# Editing a nanobody against a BrnT family toxin

How does a binder cover exposed aromatic rings while also satisfying the acidic side chains and backbone groups beside them? Rings want close, greasy contact, whereas polar groups need partners to replace the water they lose. This site, on a BrnT family toxin from Planctomycetota, poses both problems to a nanobody.

Target: MIQQGRPVASFSELIGVPFYFYQWDNENEQHVAEHGITSEEFEEVVSDPVETQQSQSSGRPMAFGYTASGKYLACVYEFLDDVTVYPITAYEVED

Starting nanobody: QVQLQESGGGLVQAGGSLRLSCAASGNISSLYVLGWYRQAPGKEREFVAAIDTDGDTIYADSVKGRFTISRDNAKNTVYLQMNSLKPEDTAVYYCASARRSYWGQGTQVTVSS

All structures and changes in binding here are computed, and none is confirmed by measurement. Numbering is sequential along each chain rather than by an antibody scheme.

At the start, the nanobody's binding loops (CDR1, CDR2 and CDR3) gather around the target's F11, F19 and F21. CDR3 also makes polar contacts, including a salt bridge from its R100 to target E40. Each step edits the best design so far, the parent sequence. Edits come in pairs, so their separate effects often remain uncertain.

## Step 1: V33Y and A96F

Q: What happens with aromatic rings at CDR1 position 33 and CDR3 position 96?

A: The pair is predicted to be very harmful. In the parent, V33 lies against target F11, F19 and F21, and A96 against F21. The variant has no reliable placement, perhaps because the new rings crowd space already filled. The parent stays.

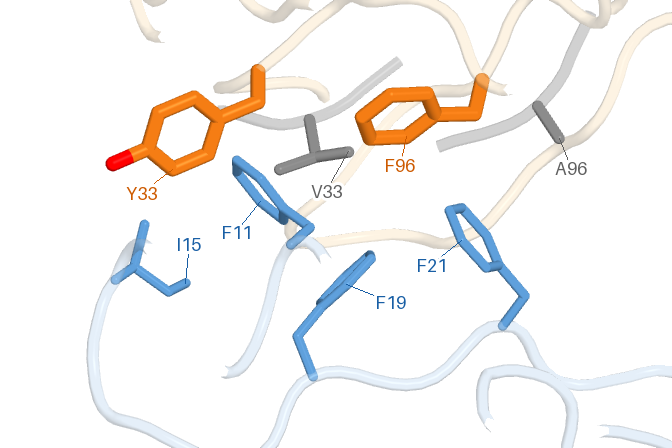
V33Y and A96F near target F11, F19 and F21, with old side chains gray, new ones orange and target residues blue. Here and below, any dashes link polar atoms that lie close in one sampled model; the text goes by what most predictions agree on, which may be fewer bonds.

## Step 2: Y32W and R99K

Q: How do a larger ring in CDR1 and a different base in CDR3 fare?

A: They rank far lower and are dropped. Y32 covers target I15 and F19. R99 rests on F19 and S47 and hydrogen-bonds to the backbone of P18, Y20 and S47. Lysine keeps the charge but may not reproduce this network; the variant's binding geometry is unresolved.

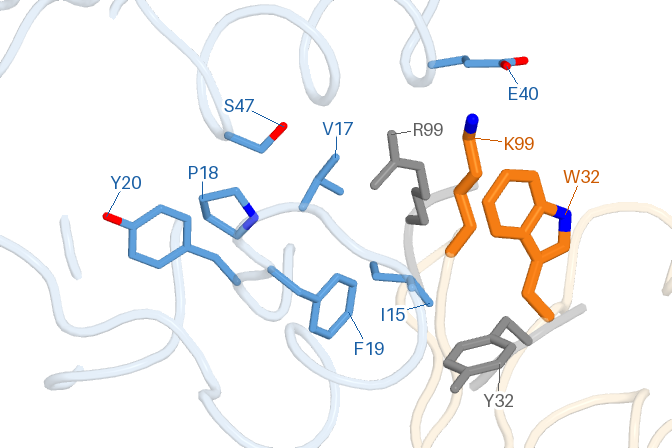
R99K and Y32W beside target I15, P18, F19, Y20 and S47.

## Step 3: D52V and S101E

Q: What if CDR2 loses an acid and CDR3 gains one?

A: The predicted effect is strongly negative, so the parent stands. D52 touches target F11, while S101 hydrogen-bonds to target E43 through side chain and backbone. No dependable complex emerges. A glutamate facing E43 plausibly brings repulsion.

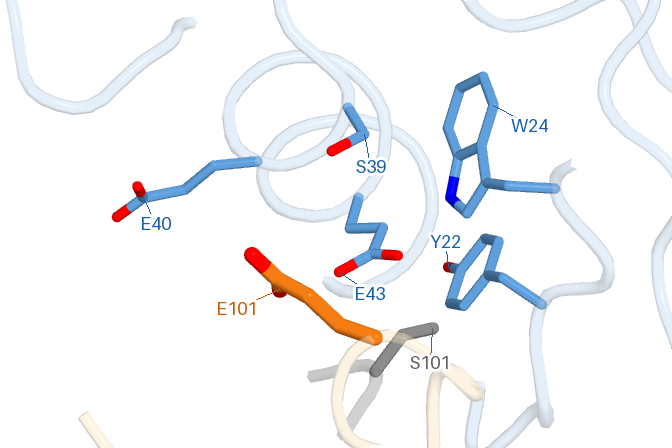
S101E laid onto the parent's pose, near target Y22, E40 and E43.

## Step 4: V33I and I58L

Q: Do small hydrophobic changes in CDR1 and CDR2 matter?

A: This variant is predicted to bind worse and is set aside. I33 keeps valine's contacts with target F11, F19 and F21. L58 holds F11 but loses A9 and S10, suggesting that the branching of the side chain matters there.

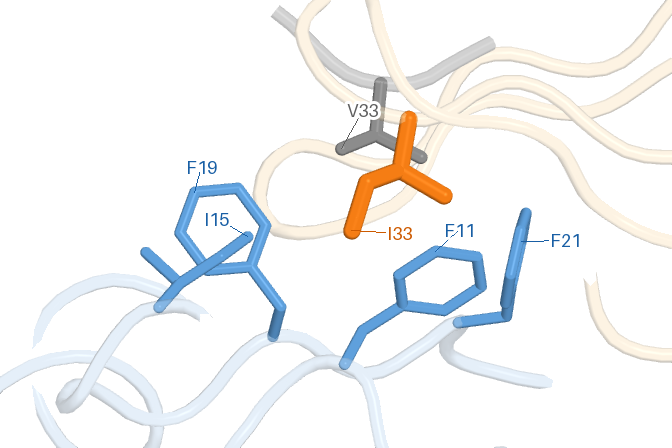
V33I among target F11, I15, F19 and F21.

## Step 5: I58A and S101G

Q: What comes of trimming side chains in CDR2 and CDR3?

A: The design ranks much lower, with no settled pose, and is discarded. Alanine probably cannot cover target A9, S10 and F11 as I58 does. Glycine lacks the hydroxyl that S101 offers target E43.

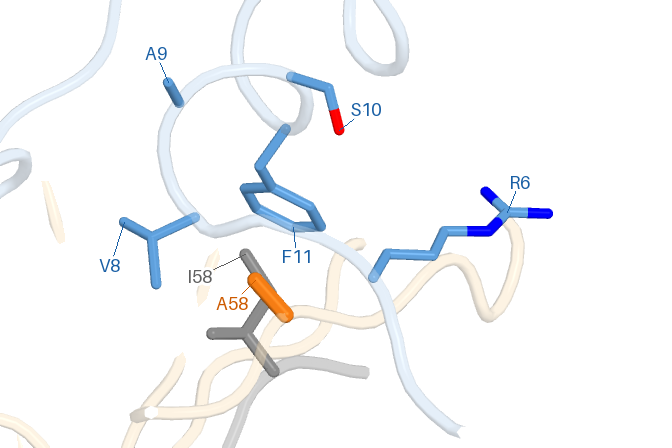
I58A beside target A9, S10 and F11.

## Step 6: A50P and I58R

Q: How does CDR2 respond to proline and arginine?

A: Binding is predicted to be far worse, and neither edit is kept. A50 nestles against target F11 and F21, and I58 also meets F11. Proline could distort the backbone, and arginine brings charge to a greasy contact, but the pose is too uncertain to tell.

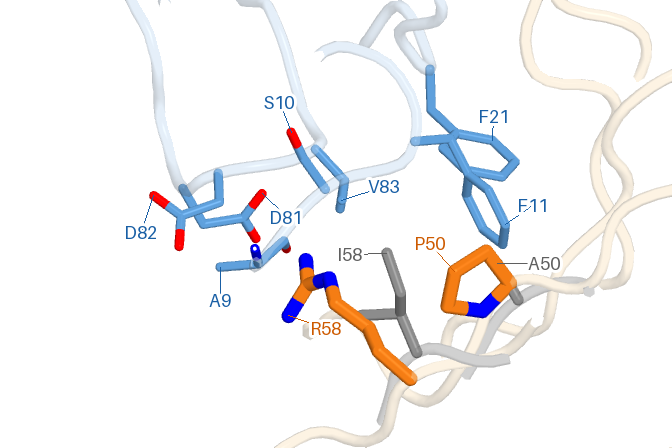
I58R and A50P laid onto the parent's pose, near target S10, F11 and F21.

## Step 7: D56R and S101G

Q: What about reversing a CDR2 charge alongside glycine at 101?

A: The combination is predicted to be very harmful and is dropped. The parent's D56 leans on target L14; the variant finds no convincing position. Sharing S101G with step 5 casts suspicion on the missing hydroxyl, without clearing D56R.

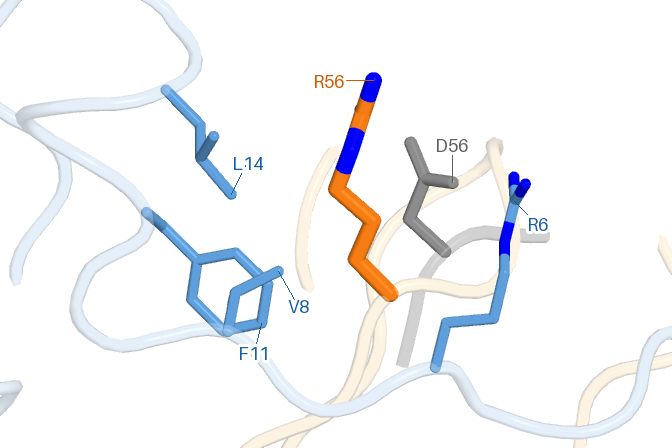
D56R near target R6, V8, F11 and L14.

## Step 8: Y32H and A96S

Q: How do histidine in CDR1 and serine in CDR3 compare with the parent?

A: They rank lower and are not kept. H32 lacks tyrosine's steady contact with target I15 and F19. S96 still meets F21, and the binder's S101 gains contact with target Y22. Either the lost packing or a hydroxyl against F21 could be the cost.

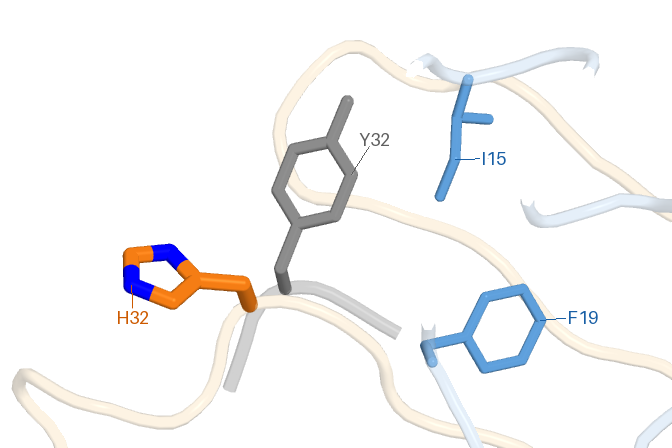
Y32H with target I15 and F19.

## Step 9: I58W and A98V

Q: What does extra hydrophobic bulk in CDR2 and CDR3 do?

A: Its predicted effect is large and negative, leaving the parent in place. I58 fits along target A9 to F11, and A98 against F19 and F21. The variant cannot be placed reliably, possibly because these spots have little spare room.

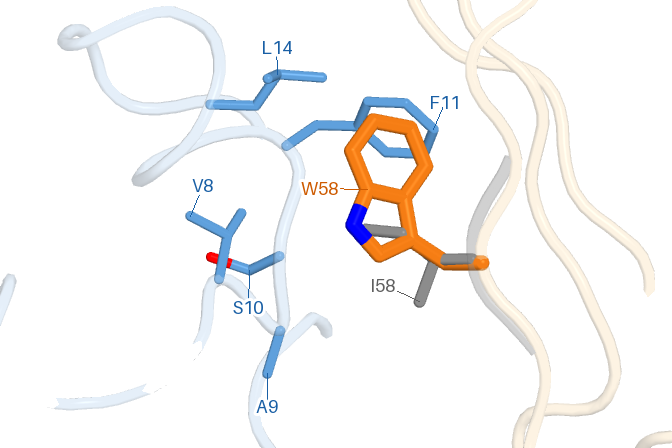
I58W laid onto the parent's pose, beside target A9, S10 and F11.

## Step 10: S97I and S101R

Q: What if these CDR3 serines become isoleucine and arginine?

A: The variant ranks far lower, lacks a credible pose and is discarded. S97 only grazes target F21. Arginine at 101 complements the charge of target E43, but may be too long to replace serine's close hydrogen bonding.

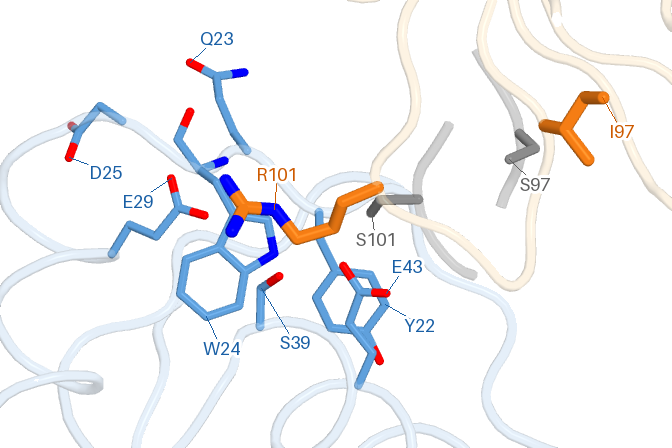
S101R and S97I laid onto the parent's pose, near target Y22, W24 and E43.

## Step 11: V33L and R99K

Q: How does leucine in CDR1 combine with lysine in CDR3?

A: The pair is predicted to bind much worse and is dropped. Neither V33's fit among the target's rings nor R99's backbone bonding can be traced in the uncertain complex. R99K also appears in step 2, which suggests arginine matters, though it is never changed alone.

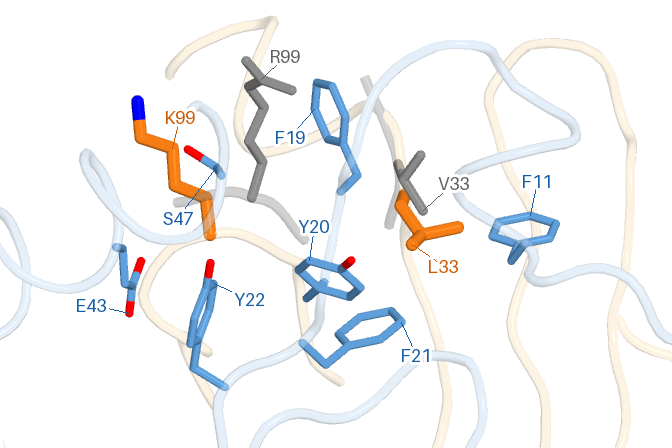
R99K and V33L near target F11, F19, Y20, F21 and S47.

## Step 12: L34G and I58T

Q: What follows from glycine in CDR1 and threonine in CDR2?

A: A large drop in rank follows, with no trustworthy pose, so the parent remains. L34 hardly reaches target F21, and glycine may instead loosen the nanobody's own fold. Threonine keeps I58's branching but offers target F11 less nonpolar surface.

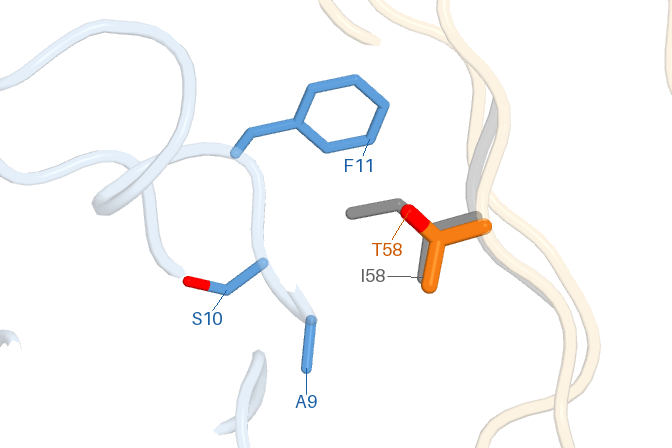
I58T laid onto the parent's pose, beside target A9, S10 and F11.

## Step 13: A50L and S101V

Q: How do leucine in CDR2 and valine in CDR3 fare?

A: They are predicted to be very harmful and are not kept. The modelling settles on no clear arrangement. Leucine may overfill A50's place against target F11 and F21, while valine's side chain cannot hydrogen-bond to target E43.

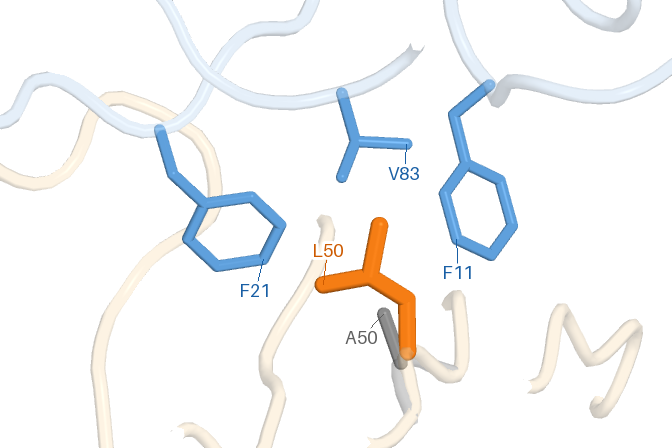
A50L laid onto the parent's pose, near target F11, F21 and V83.

## Step 14: Y32R and T57R

Q: What does an arginine in each of CDR1 and CDR2 do?

A: The pair is predicted to be helpful and becomes the parent sequence. R32 keeps tyrosine's contacts with target I15 and F19, presumably through its long carbon chain. R57, like threonine, only brushes F11, and the binder's S101 now meets target Y22. Added positive charge may suit this acidic target, but the contacts do not clearly explain the gain.

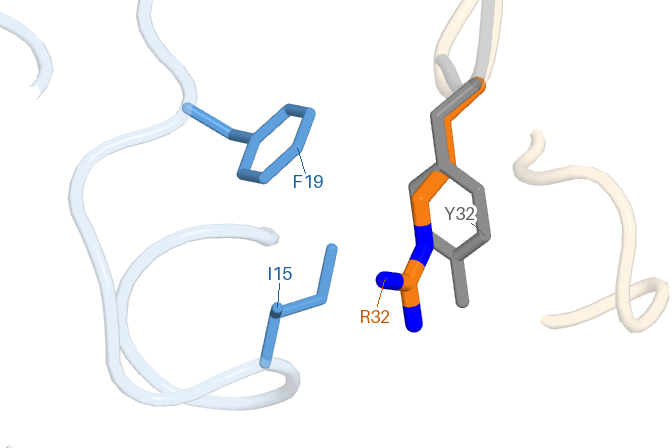
Y32R beside target I15 and F19.

## Step 15: A96E and S97V

Q: What happens with glutamate and valine side by side in CDR3?

A: The predicted effect is strongly negative, and both are dropped. In the parent, A96 sits against target F21, which S97 scarcely reaches. The variant has no dependable pose; burying a carboxylate against that ring would probably be costly.

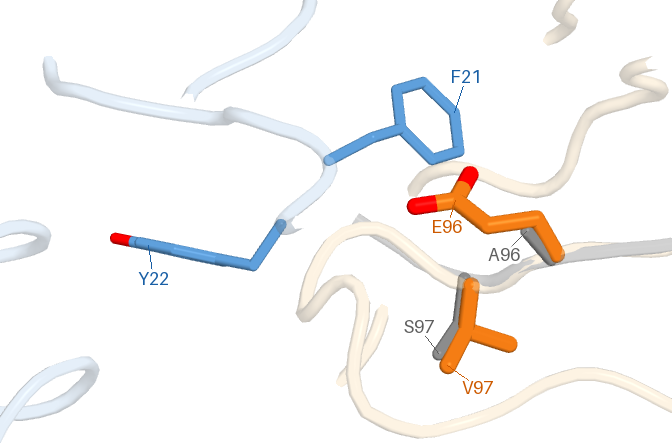
A96E and S97V laid onto the parent's pose, near target F21 and Y22.

## Step 16: T53I and R57A

Q: How does CDR2 fare with isoleucine at 53 and alanine at 57?

A: It ranks lower, so R57 and T53 stay. Neither residue at 53 touches the target steadily, and A57 skims target F11 just as arginine does. The contacts leave this loss unexplained.

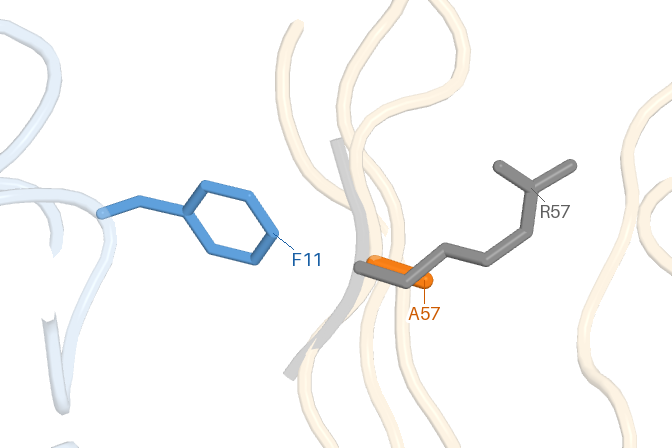
R57A near target F11.

## Step 17: L34I and S97K

Q: What about isoleucine in CDR1 with lysine in CDR3?

A: Predicted binding is far worse, with no firm pose, and the parent is retained. L34 and S97 have only glancing contact with target F21, so the cause may lie in how they support their loops.

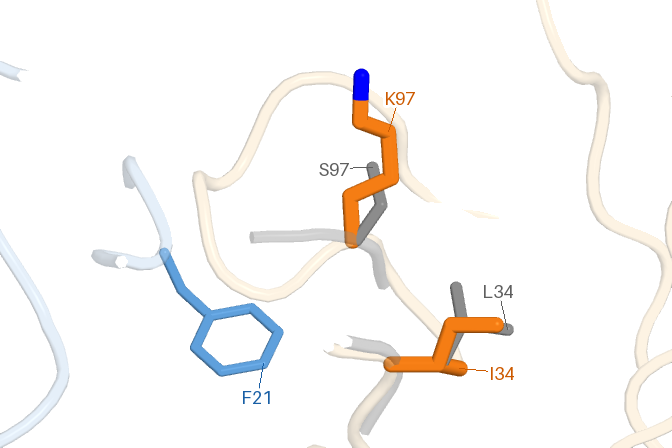
S97K and L34I laid onto the parent's pose, near target F21.

## Step 18: R32A and R57W

Q: What if the parent's added arginines become alanine and tryptophan?

A: The variant is predicted to bind better and becomes the parent sequence. A32 keeps target F19 but gives up I15. Where R57 merely grazed F11, W57 lies against target R6 and P7 and makes backbone-to-backbone hydrogen bonds with R6 and V8.

Nearby, the binder's D56 bonds to the backbone of R6, and D56 and I58 both gain contact with V8. I58 loses A9, and S101 loses Y22. Tryptophan plausibly secures this target loop, although its effect is not separated from R32A.

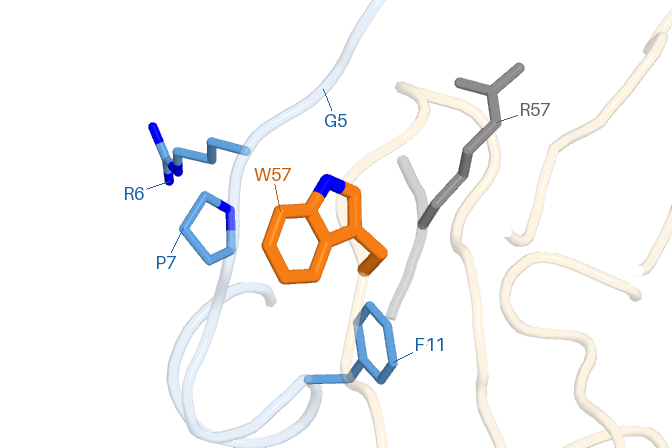
R57W with target G5, R6, P7 and F11.

## What this target wants from a binder

The best design comes from step 18 and differs from the start by Y32A and T57W. It ranks far higher than the start, with a confidently modelled interface.

Final nanobody: QVQLQESGGGLVQAGGSLRLSCAASGNISSLAVLGWYRQAPGKEREFVAAIDTDGDWIYADSVKGRFTISRDNAKNTVYLQMNSLKPEDTAVYYCASARRSYWGQGTQVTVSS

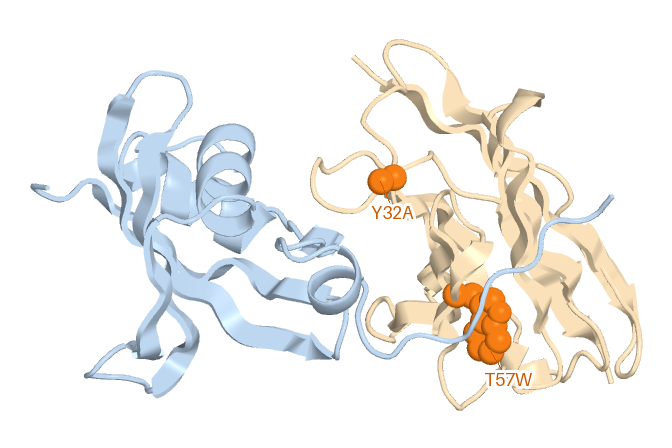
The final complex, with the target pale blue, the binder pale orange and side chains that differ from the start as orange spheres.

The predictions favor compact nonpolar residues against the target's F11, F19 and F21: binder V33, A50, A96 and A98, with I58 alongside. D52 also touches F11, while framework Y37 meets target F21 and T84, and F47 meets V83. Position 32 needs no ring, since alanine serves in the best design.

On the polar side, they favor keeping R99 for the target's backbone, R100 for its salt bridge to E40, and the small hydroxyl of S101 for E43. Room for a large aromatic appears at the edge, where W57, with D56 beside it, engages the target's R6 to V8 loop.

They disfavor bulk or charge against the central rings, and replacing I58, R99 or S101. Variants changing L34 or S97 also rank far lower, despite how little those residues touch the target. All these preferences are inferred from paired edits and computed structures.